The target is a CoA binding domain protein from Bacillota, and the sequence used here may be just one domain of it. The site on its surface combines loops, helices and a little strand, with nonpolar side chains lying among charged ones. The binder is a nanobody (VHH) of 122 residues. All structures and binding effects described here are computed, not measured.

Target sequence: MTIQQALDQKVWAVIGATDKTEKFGYKIYKCLKDHGYEVYPVNPNVAEVDGDKCYSSLSALPVVPAVVDFVVPESAGLAALDECKELGISTVWLQPGADKPSVVEKAHALNLHVIQDCVLVQLP

Starting nanobody: QVQLVETGGGLVQPGGSLRLSCTASGFIPDDEFSYWVRQAPGKGLEWLSGINYDGTVKSYARSVKGRFTISRDNAKNTLYLQMNSLQPDDTAVYFCVKLFVFDDGESFAIYWGQGTQVTVSS

The two are predicted to dock like this:
């Protein structure tokens, strides 16, 4: 799957979205929302992001996203990949900083489609 | 502080080639992505290409794939864009962009160069 093919998908989740408006996870969530994507924030420590309900996990979402955007540390990313596999989510978008070699290698080992890029640069 | 300086722009005839360089000064952490982005007259910003720090990930916009090649020389803190088969609609200001995320996973920085003009005209 190419970057453009992923950006053509409507339903996204952002693991690591946050209500701290200066942080990467907020900016990424807000960017996708402002460009018309159906995007769901996922963070077990946050109740709302930009006025929207934030979900504790991917399994708590009301829909299965086509693309999961990762904005989390290595350990959380490794756990979230297992959840993606269990839920049948095939495409993961690893933001800069979330694309540690272990995360990338595990995503490939799980036969997931892996994108390493930043939506803030792709969707100006 | 980080400063990015683009060089290598100029006037070129259709079908010609240019090599852009972006030299970074100051400290840039190893976990960063670098990009080339352009802005044509009267248009918005267009992402062109990206490369991660060790060069294992390279990506290209459909409009430039096969004509442009991104590369880097980390010993010189320099990012490159080789542009071949240039056409008039490639006329734009070309920007070097660098992005990194701190180890806390939450803080980030984006740095932009001042840009270099590329003009493709007979």
């Amino acid at each position: 799957m190419t970057i453009q093919q992923a950006l053509d998908q409507k339903v996204w989740a952002v693991i690591g979205a946050t209500d701290k408006t200066e942080k990467f996870g907020y900016k990424i969530y807000k960017c996708l929302k402002d460009h018309g994507y159906e995007v769901y924030p996922v963070n077990p420590n946050v109740a709302e992001v930009d006025g929207d309900k934030c979900y504790s996990s991917l399994s708590a979402l009301p829909v299965v996203p086509a693309v999961v955007d990762f904005v989390v540390p290595e350990s959380a990313g490794l756990a979230a990949l297992d959840e993606c596999k269990e839920l049948g989510i095939s495409t993961v978008w690893l933001q800069p900083g979330a694309d540690k070699p272990s995360v990338v290698e595990k995503a490939h080992a799980l036969n997931l489609h892996v994108i390493q890029d930043c939506v803030l640069v792709q969707l100006p | 502080q980080v400063q990015l300086v683009e060089t290598g722009g100029g006037l070129v005839q259709p079908g010609g080639s240019l090599r852009l360089s972006c030299t970074a000064s100051g400290f840039i952490p190893d976990d960063e992505f670098s990009y080339w982005v352009r802005q044509a007259p009267g248009k918005g910003l267009e992402w062109l290409s990206g490369i991660n720090y060790d060069g294992t990930v390279k990506s290209y916009a459909r409009s430039v794939k096969g004509r442009f090649t991104i590369s880097r020389d980390n010993a010189k803190n320099t990012l490159y864009l080789q542009m071949n088969s240039l056409q008039p609609d490639d006329t734009a200001v070309y920007f070097c962009v660098k992005l990194f995320v701190f180890d806390d996973g939450e803080s980030f920085a984006i740095y932009w160069g001042q840009g270099t003009q590329v003009t493709v005209s007979s």

Numbering runs sequentially along each chain and follows no antibody scheme. At the start, the binder's CDR3 lays Leu99 and Val101 against target Phe24 and Pro96, with Glu106, Ser107 and Phe108 gathered around target Lys23. In CDR1, Asp31 forms a salt bridge with target Lys100, and Tyr35 hydrogen bonds to target Asp117. Framework Trp47 rests against target Val121 and Gln122.

Each round makes one or more substitutions in the reference, meaning the best design so far.

## Round 1: Phe108Tyr

Relative to the starting design, Phe108Tyr is predicted to be neutral for binding. Either ring at this CDR3 position lies against target Lys23, Phe24, Lys27 and Leu120, and the added hydroxyl finds no hydrogen bond partner on the target. The starting design remains the reference.

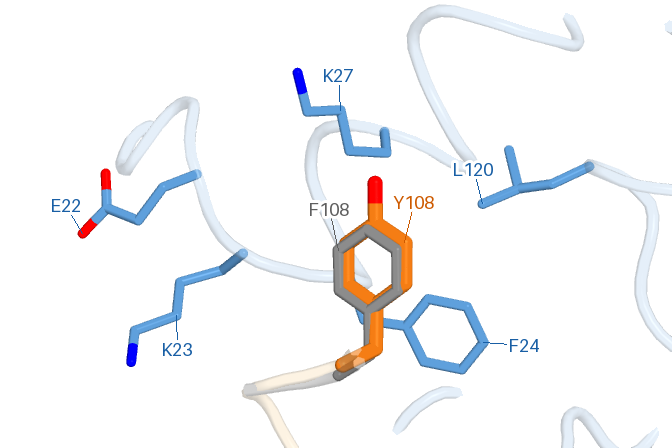
Phe108Tyr, with the old side chain in gray, the new one in orange, and target Glu22, Lys23, Phe24, Lys27 and Leu120 in blue. Each close-up shows one of several predicted models, with close polar atoms joined by dashes; the text counts only contacts that most of the models share.

## Round 2: Phe33Met, Gly105Phe and Phe108Val

The binder is changed by Phe33Met, Gly105Phe and Phe108Val, and predicted binding improves. In CDR3, Gly105 has no lasting contact, whereas Phe105 reaches target Phe24, Val71, Val72, Pro73, Gly97 and Ala98. The other positions give up contacts: Met33 in CDR1 keeps target Pro96 but loses Gln116, and Val108 keeps only target Phe24 and Lys27. Binder Glu106 trades a backbone hydrogen bond with target Phe24 for a salt bridge with Lys23.

Covering a largely nonpolar patch with the new ring is a plausible source of the gain, although this round cannot separate the three substitutions. All are carried into the new reference.

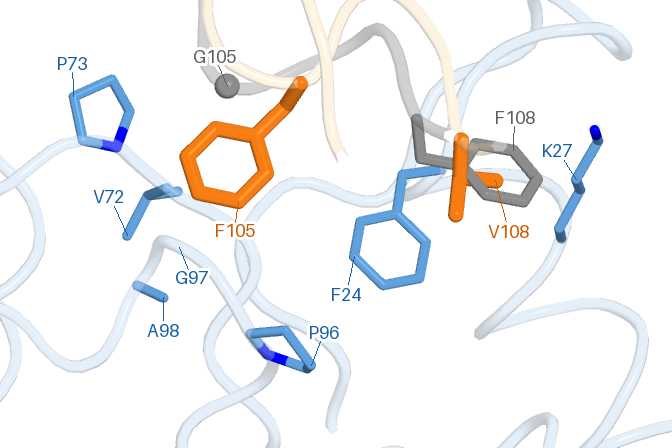
Gly105Phe and Phe108Val among target Phe24, Lys27, Val72, Pro73, Pro96, Gly97 and Ala98.

## Round 3: Val108Phe

With the reference as the baseline, Val108Phe leaves predicted affinity about level. The restored ring regains target Lys23 and Leu120, while binder Glu106 loses its packing against Lys23. Touching more of the target brings no evident advantage here, and Val108 stays.

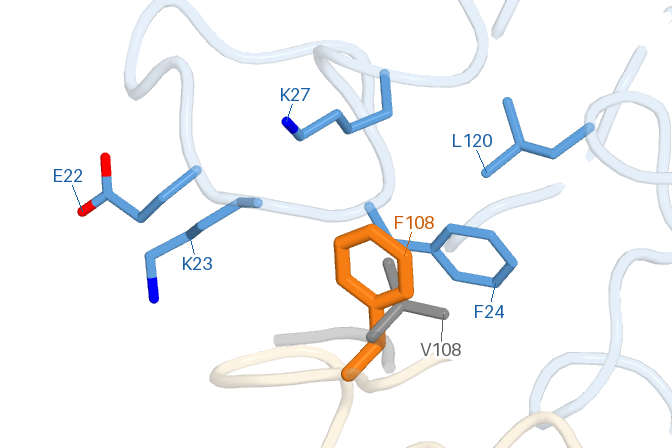
Val108Phe beside target Lys23, Phe24, Lys27 and Leu120.

## Round 4: Thr56Ser, Phe105Gly and Val108Phe

For Thr56Ser, Phe105Gly and Val108Phe together, the computed binding verdict is unfavorable. Position 56 in CDR2 has no stable contact with either side chain, and Phe108 behaves as in round 3. Gly105, however, gives up the whole patch around target Phe24, Pro73 and Gly97. Since Val108Phe alone changes little, the missing ring at 105 is the likeliest cause. The reference is kept.

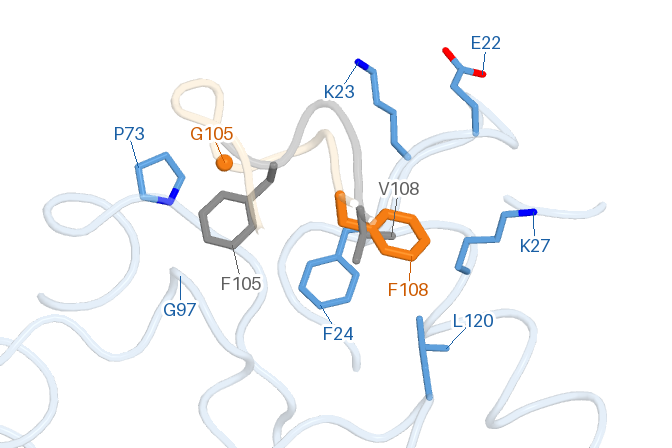
Phe105Gly and Val108Phe with target Lys23, Phe24, Lys27, Pro73, Gly97 and Leu120.

## Round 5: Glu32Leu

Glu32Leu is expected to be detrimental to binding, relative to the reference. Glu32 in CDR1 touches target Pro96 and hydrogen bonds to the backbone of Gly97, although it sits near the like charge of target Asp99. Leucine removes that repulsion and still touches Pro96, but it cannot make the hydrogen bond, and binder Val101 loses its own contact with Pro96. These losses appear to outweigh the relief, so Glu32 stays.

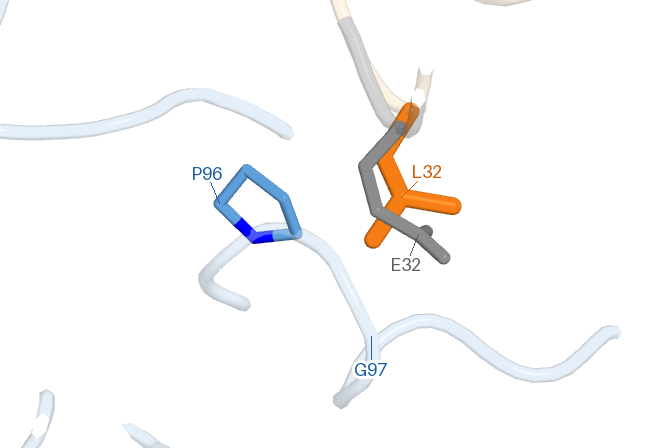
Glu32Leu next to target Pro96 and Gly97.

## Round 6: Glu32Pro

The binder receives Glu32Pro, and what follows in the model is impaired binding. Proline holds neither target Pro96 nor Gly97, and its ring may also constrain CDR1. Both replacements for Glu32 lose the hydrogen bond to Gly97, which suggests that the bond is useful in this reference. The substitution is dropped.

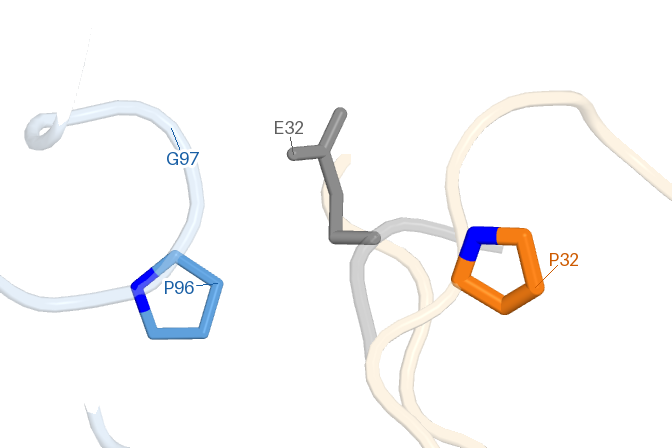
Glu32Pro next to target Pro96 and Gly97.

## Round 7: Glu32Leu, Asp104Thr and Val108Leu

Against the reference, combining Glu32Leu, Asp104Thr and Val108Leu lowers predicted affinity sharply. The binder can no longer be placed reliably on the target, so there are no new contacts to interpret. In the reference, Asp104 in CDR3 only grazes target Pro73, and Val108 meets target Phe24 and Lys27. Glu32Leu is unfavorable alone, but the larger loss cannot be assigned to any one substitution. None is kept.

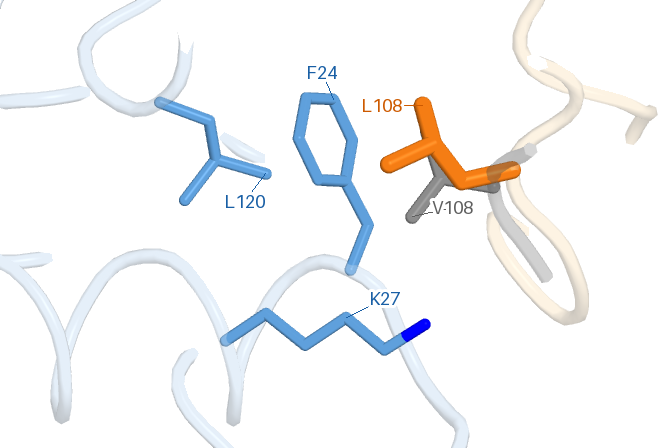
Val108Leu with target Phe24, Lys27 and Leu120.

## Round 8: Pro29Asn

For Pro29Asn, the predicted effect on binding is favorable. Neither residue at this CDR1 position stays in contact with the target, though binder Tyr35 now also leans against target Asp117. Replacing proline frees the backbone and could let the loop settle differently, but the contacts do not establish a cause. Asn29 enters the reference.

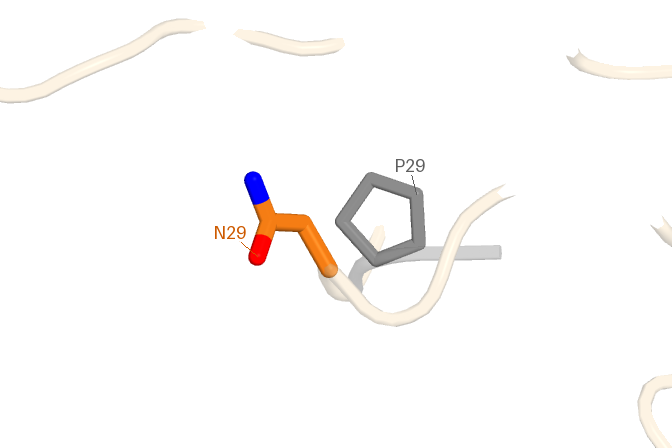
Pro29Asn, with no target residue near enough to be drawn.

## Round 9: Met33Phe, Phe105Gly and Val108Phe

Met33Phe, Phe105Gly and Val108Phe are together predicted to harm binding relative to the new reference. Phe33 adds target Gln116 and Asp117, and Phe108 adds target Leu120. Gly105 merely brushes target Phe24 and Val71, where Phe105 covers the whole patch and shares a backbone hydrogen bond with Phe24. Binder Glu106 also loses its salt bridge to target Lys23, as it does in round 4. Larger rings elsewhere seem unable to make up for Phe105, and the reference stands.

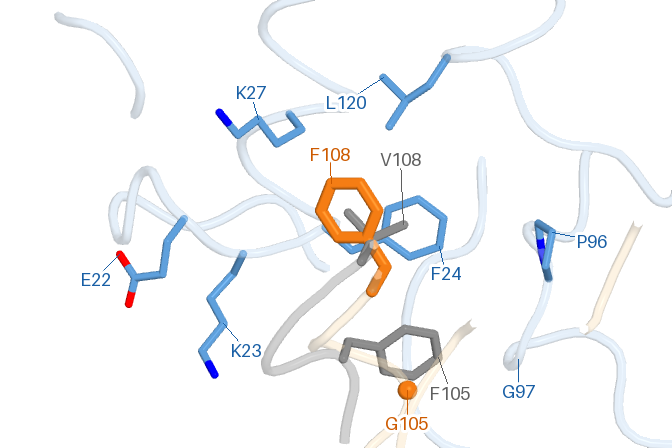
Phe105Gly and Val108Phe with target Lys23, Phe24, Lys27, Pro96, Gly97 and Leu120.

## Round 10: Lys58Thr

Changing the binder by Lys58Thr has essentially no net effect on modelled binding. The substitution removes a positive charge from CDR2, but neither side chain engages the target, which fits the flat result. The reference keeps Lys58.

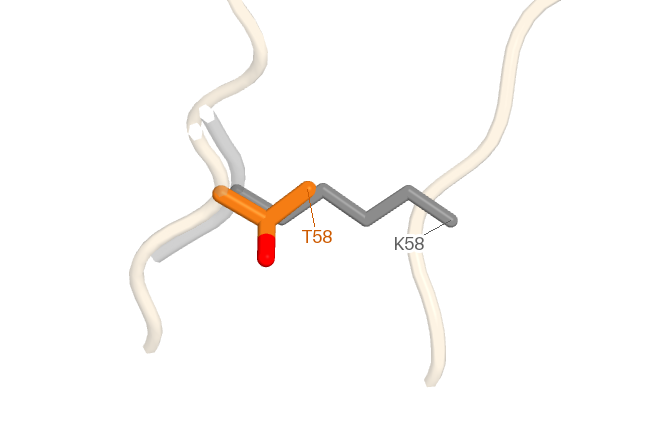
Lys58Thr, with no target residue within drawing range.

## Round 11: Leu99Ala

Compared with the reference, Leu99Ala greatly lowers computed affinity. Leu99 in CDR3 sits against target Pro96 and Cys118, while alanine's methyl group scarcely reaches these residues or Val121. The binder shifts on the target, its Asp31 gaining a salt bridge with target Lys100 and its Glu32 leaving target Pro96. Leucine's nonpolar bulk probably helps seat the whole binder, and it is retained.

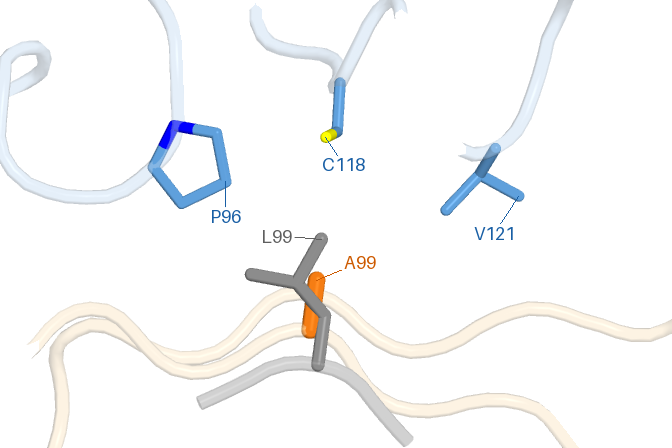
Leu99Ala facing target Pro96, Cys118 and Val121.

## Round 12: Thr56Ser

For Thr56Ser alone, the predicted binding verdict is neutral. It removes a methyl group at a CDR2 position that has no lasting contact before or after, which supports reading it as a bystander in round 4. The reference is unchanged.

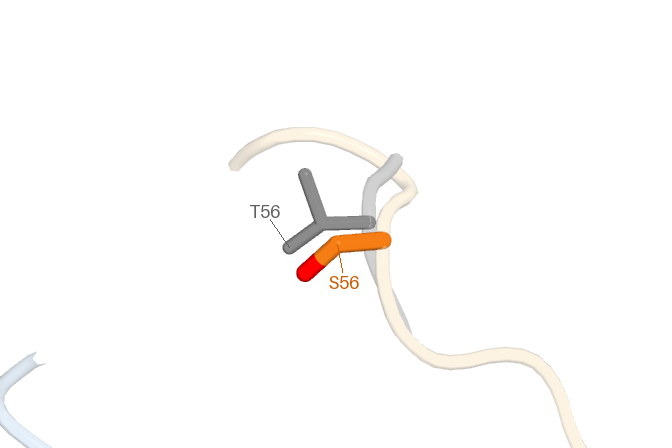
Thr56Ser, with no target residue close enough to appear.

## Round 13: Met33Phe

Met33Phe is expected to be neutral for binding relative to the reference. Both side chains meet target Pro96, and the ring's further reach to Gln116 and Asp117 brings no clear benefit, so Met33 stays. Restoring phenylalanine singly at 33 or 108 thus changes little. By elimination, position 105 best explains rounds 2 and 9.

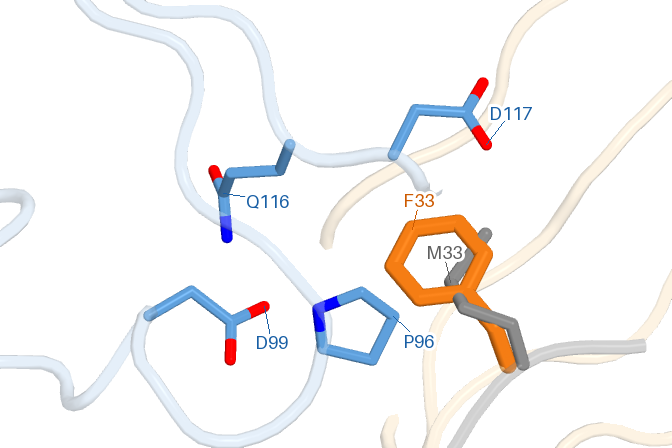
Met33Phe among target Pro96, Asp99, Gln116 and Asp117.

## Round 14: Asp30Glu, Thr56Ser and Lys58Thr

The binder takes Asp30Glu, Thr56Ser and Lys58Thr, and enhanced binding is predicted. None of these positions holds a target contact before or after, so the differences appear elsewhere. In CDR1, Asp31 gains contact with target Gly97 and a salt bridge with Lys100, and Met33 reaches target Asp117. Binder Glu32 leaves target Pro96 and the like charge of Asp99.

Better charge pairing along CDR1 may explain the gain. Asp30Glu lies in that loop, and the other two substitutions are neutral singly, but it is not tested alone. All three pass into the reference.

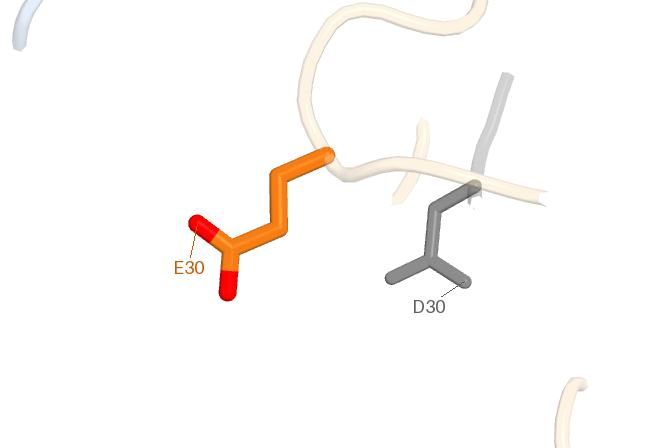
Asp30Glu, with the old binder laid onto the new pose and no target residue near enough to be drawn.

## Round 15: Leu99Asn

With the reference as the baseline, Leu99Asn lowers predicted affinity steeply. No trustworthy arrangement of the complex emerges, so the contacts of Asn99 are unknown. Asparagine is near leucine in size but polar, and presumably suits target Pro96 and Cys118 poorly. Taken with alanine, this suggests that the position needs both bulk and nonpolar character. Leu99 stays.

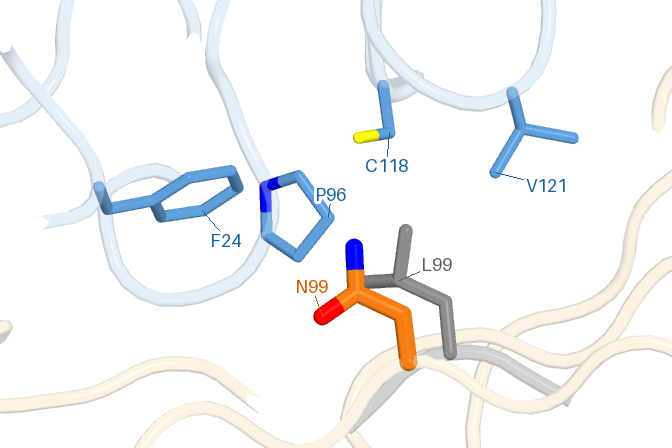
Leu99Asn with target Phe24, Pro96, Cys118 and Val121.

## Round 16: Phe100Glu

For Phe100Glu, the modelled binding verdict is favorable. Neither side chain at this CDR3 position makes a lasting target contact. Its neighbor Leu99 gains contact with target Leu120, while binder Val108 loses contact there. A small adjustment of the loop is possible, but the contacts explain the gain only weakly. Glu100 joins the reference.

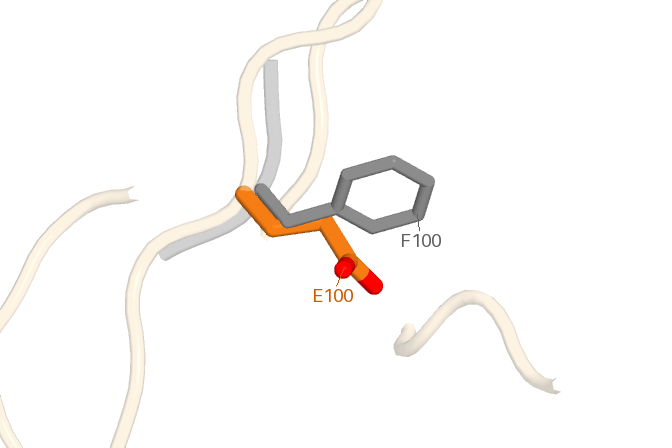
Phe100Glu, with no target residue close enough to be shown.

## Round 17: Glu106Arg

Relative to the reference, Glu106Arg is predicted to be strongly detrimental to binding. Glu106 in CDR3 lies along target Lys23 and forms a salt bridge with it. Arginine only skims target Glu22 and Lys23, and binder Leu99 loses target Leu120. Reversing the charge probably turns attraction to the lysine into repulsion. Glu106 is retained.

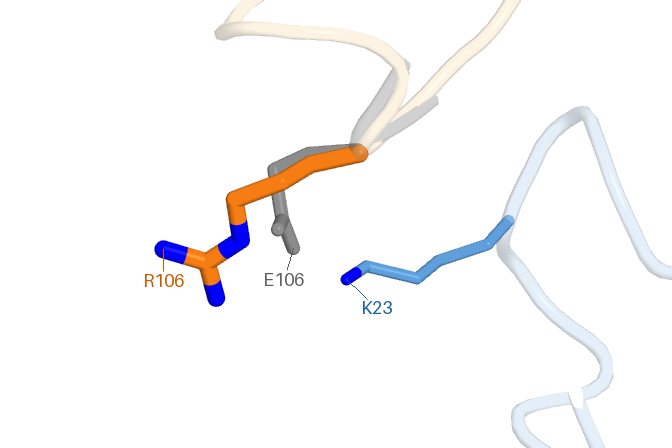
Glu106Arg beside target Lys23.

## What this target wants from a binder

The best design is the reference from round 16. It carries Pro29Asn, Asp30Glu, Phe33Met, Thr56Ser, Lys58Thr, Phe100Glu, Gly105Phe and Phe108Val. Its predicted binding is far better than that of the starting design, and its interface is modelled with confidence.

Final nanobody: QVQLVETGGGLVQPGGSLRLSCTASGFINEDEMSYWVRQAPGKGLEWLSGINYDGSVTSYARSVKGRFTISRDNAKNTLYLQMNSLQPDDTAVYFCVKLEVFDDFESVAIYWGQGTQVTVSS

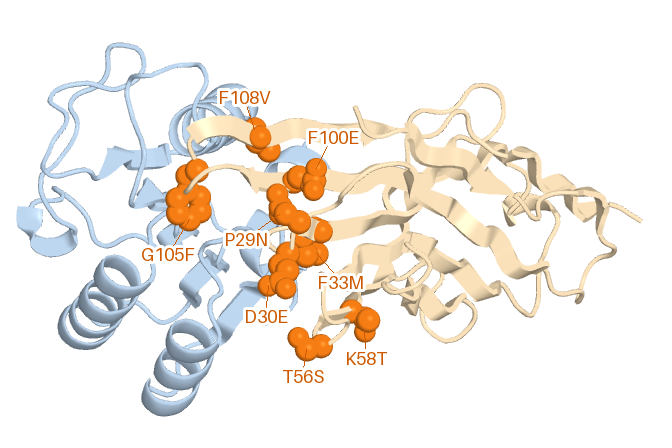
The final complex, with the target in pale blue, the binder in pale orange, and side chains that differ from the start as orange spheres.

The predictions favor a CDR3 with two nonpolar anchors and a negative charge. Leucine at 99 meets target Pro96, Cys118 and Leu120. Phenylalanine at 105 covers the patch formed by target Phe24, Val71 to Pro73, Gly97 and Ala98. Glutamate at 106 pairs with target Lys23.

Around this core, binder Asp31 pairs with target Lys100, Tyr35 hydrogen bonds to target Asp117 and the Cys118 backbone, Trp47 meets target Ile3 and Gln122, and Val101 touches target Phe24 and Pro96. These binder positions are never varied, so their preferences remain untested. Position 33 accepts methionine or phenylalanine, and position 108 accepts valine or an aromatic ring, with no predicted reward for extra contact. Positions outside the interface also deserve attention, since the predictions prefer Asn29, Glu100 and the combination of Glu30, Ser56 and Thr58, for reasons that remain uncertain.

The predictions disfavor a small or polar residue at 99, glycine at 105 and arginine at 106. They also disfavor leucine or proline in place of Glu32, at least where that glutamate hydrogen bonds to the target backbone.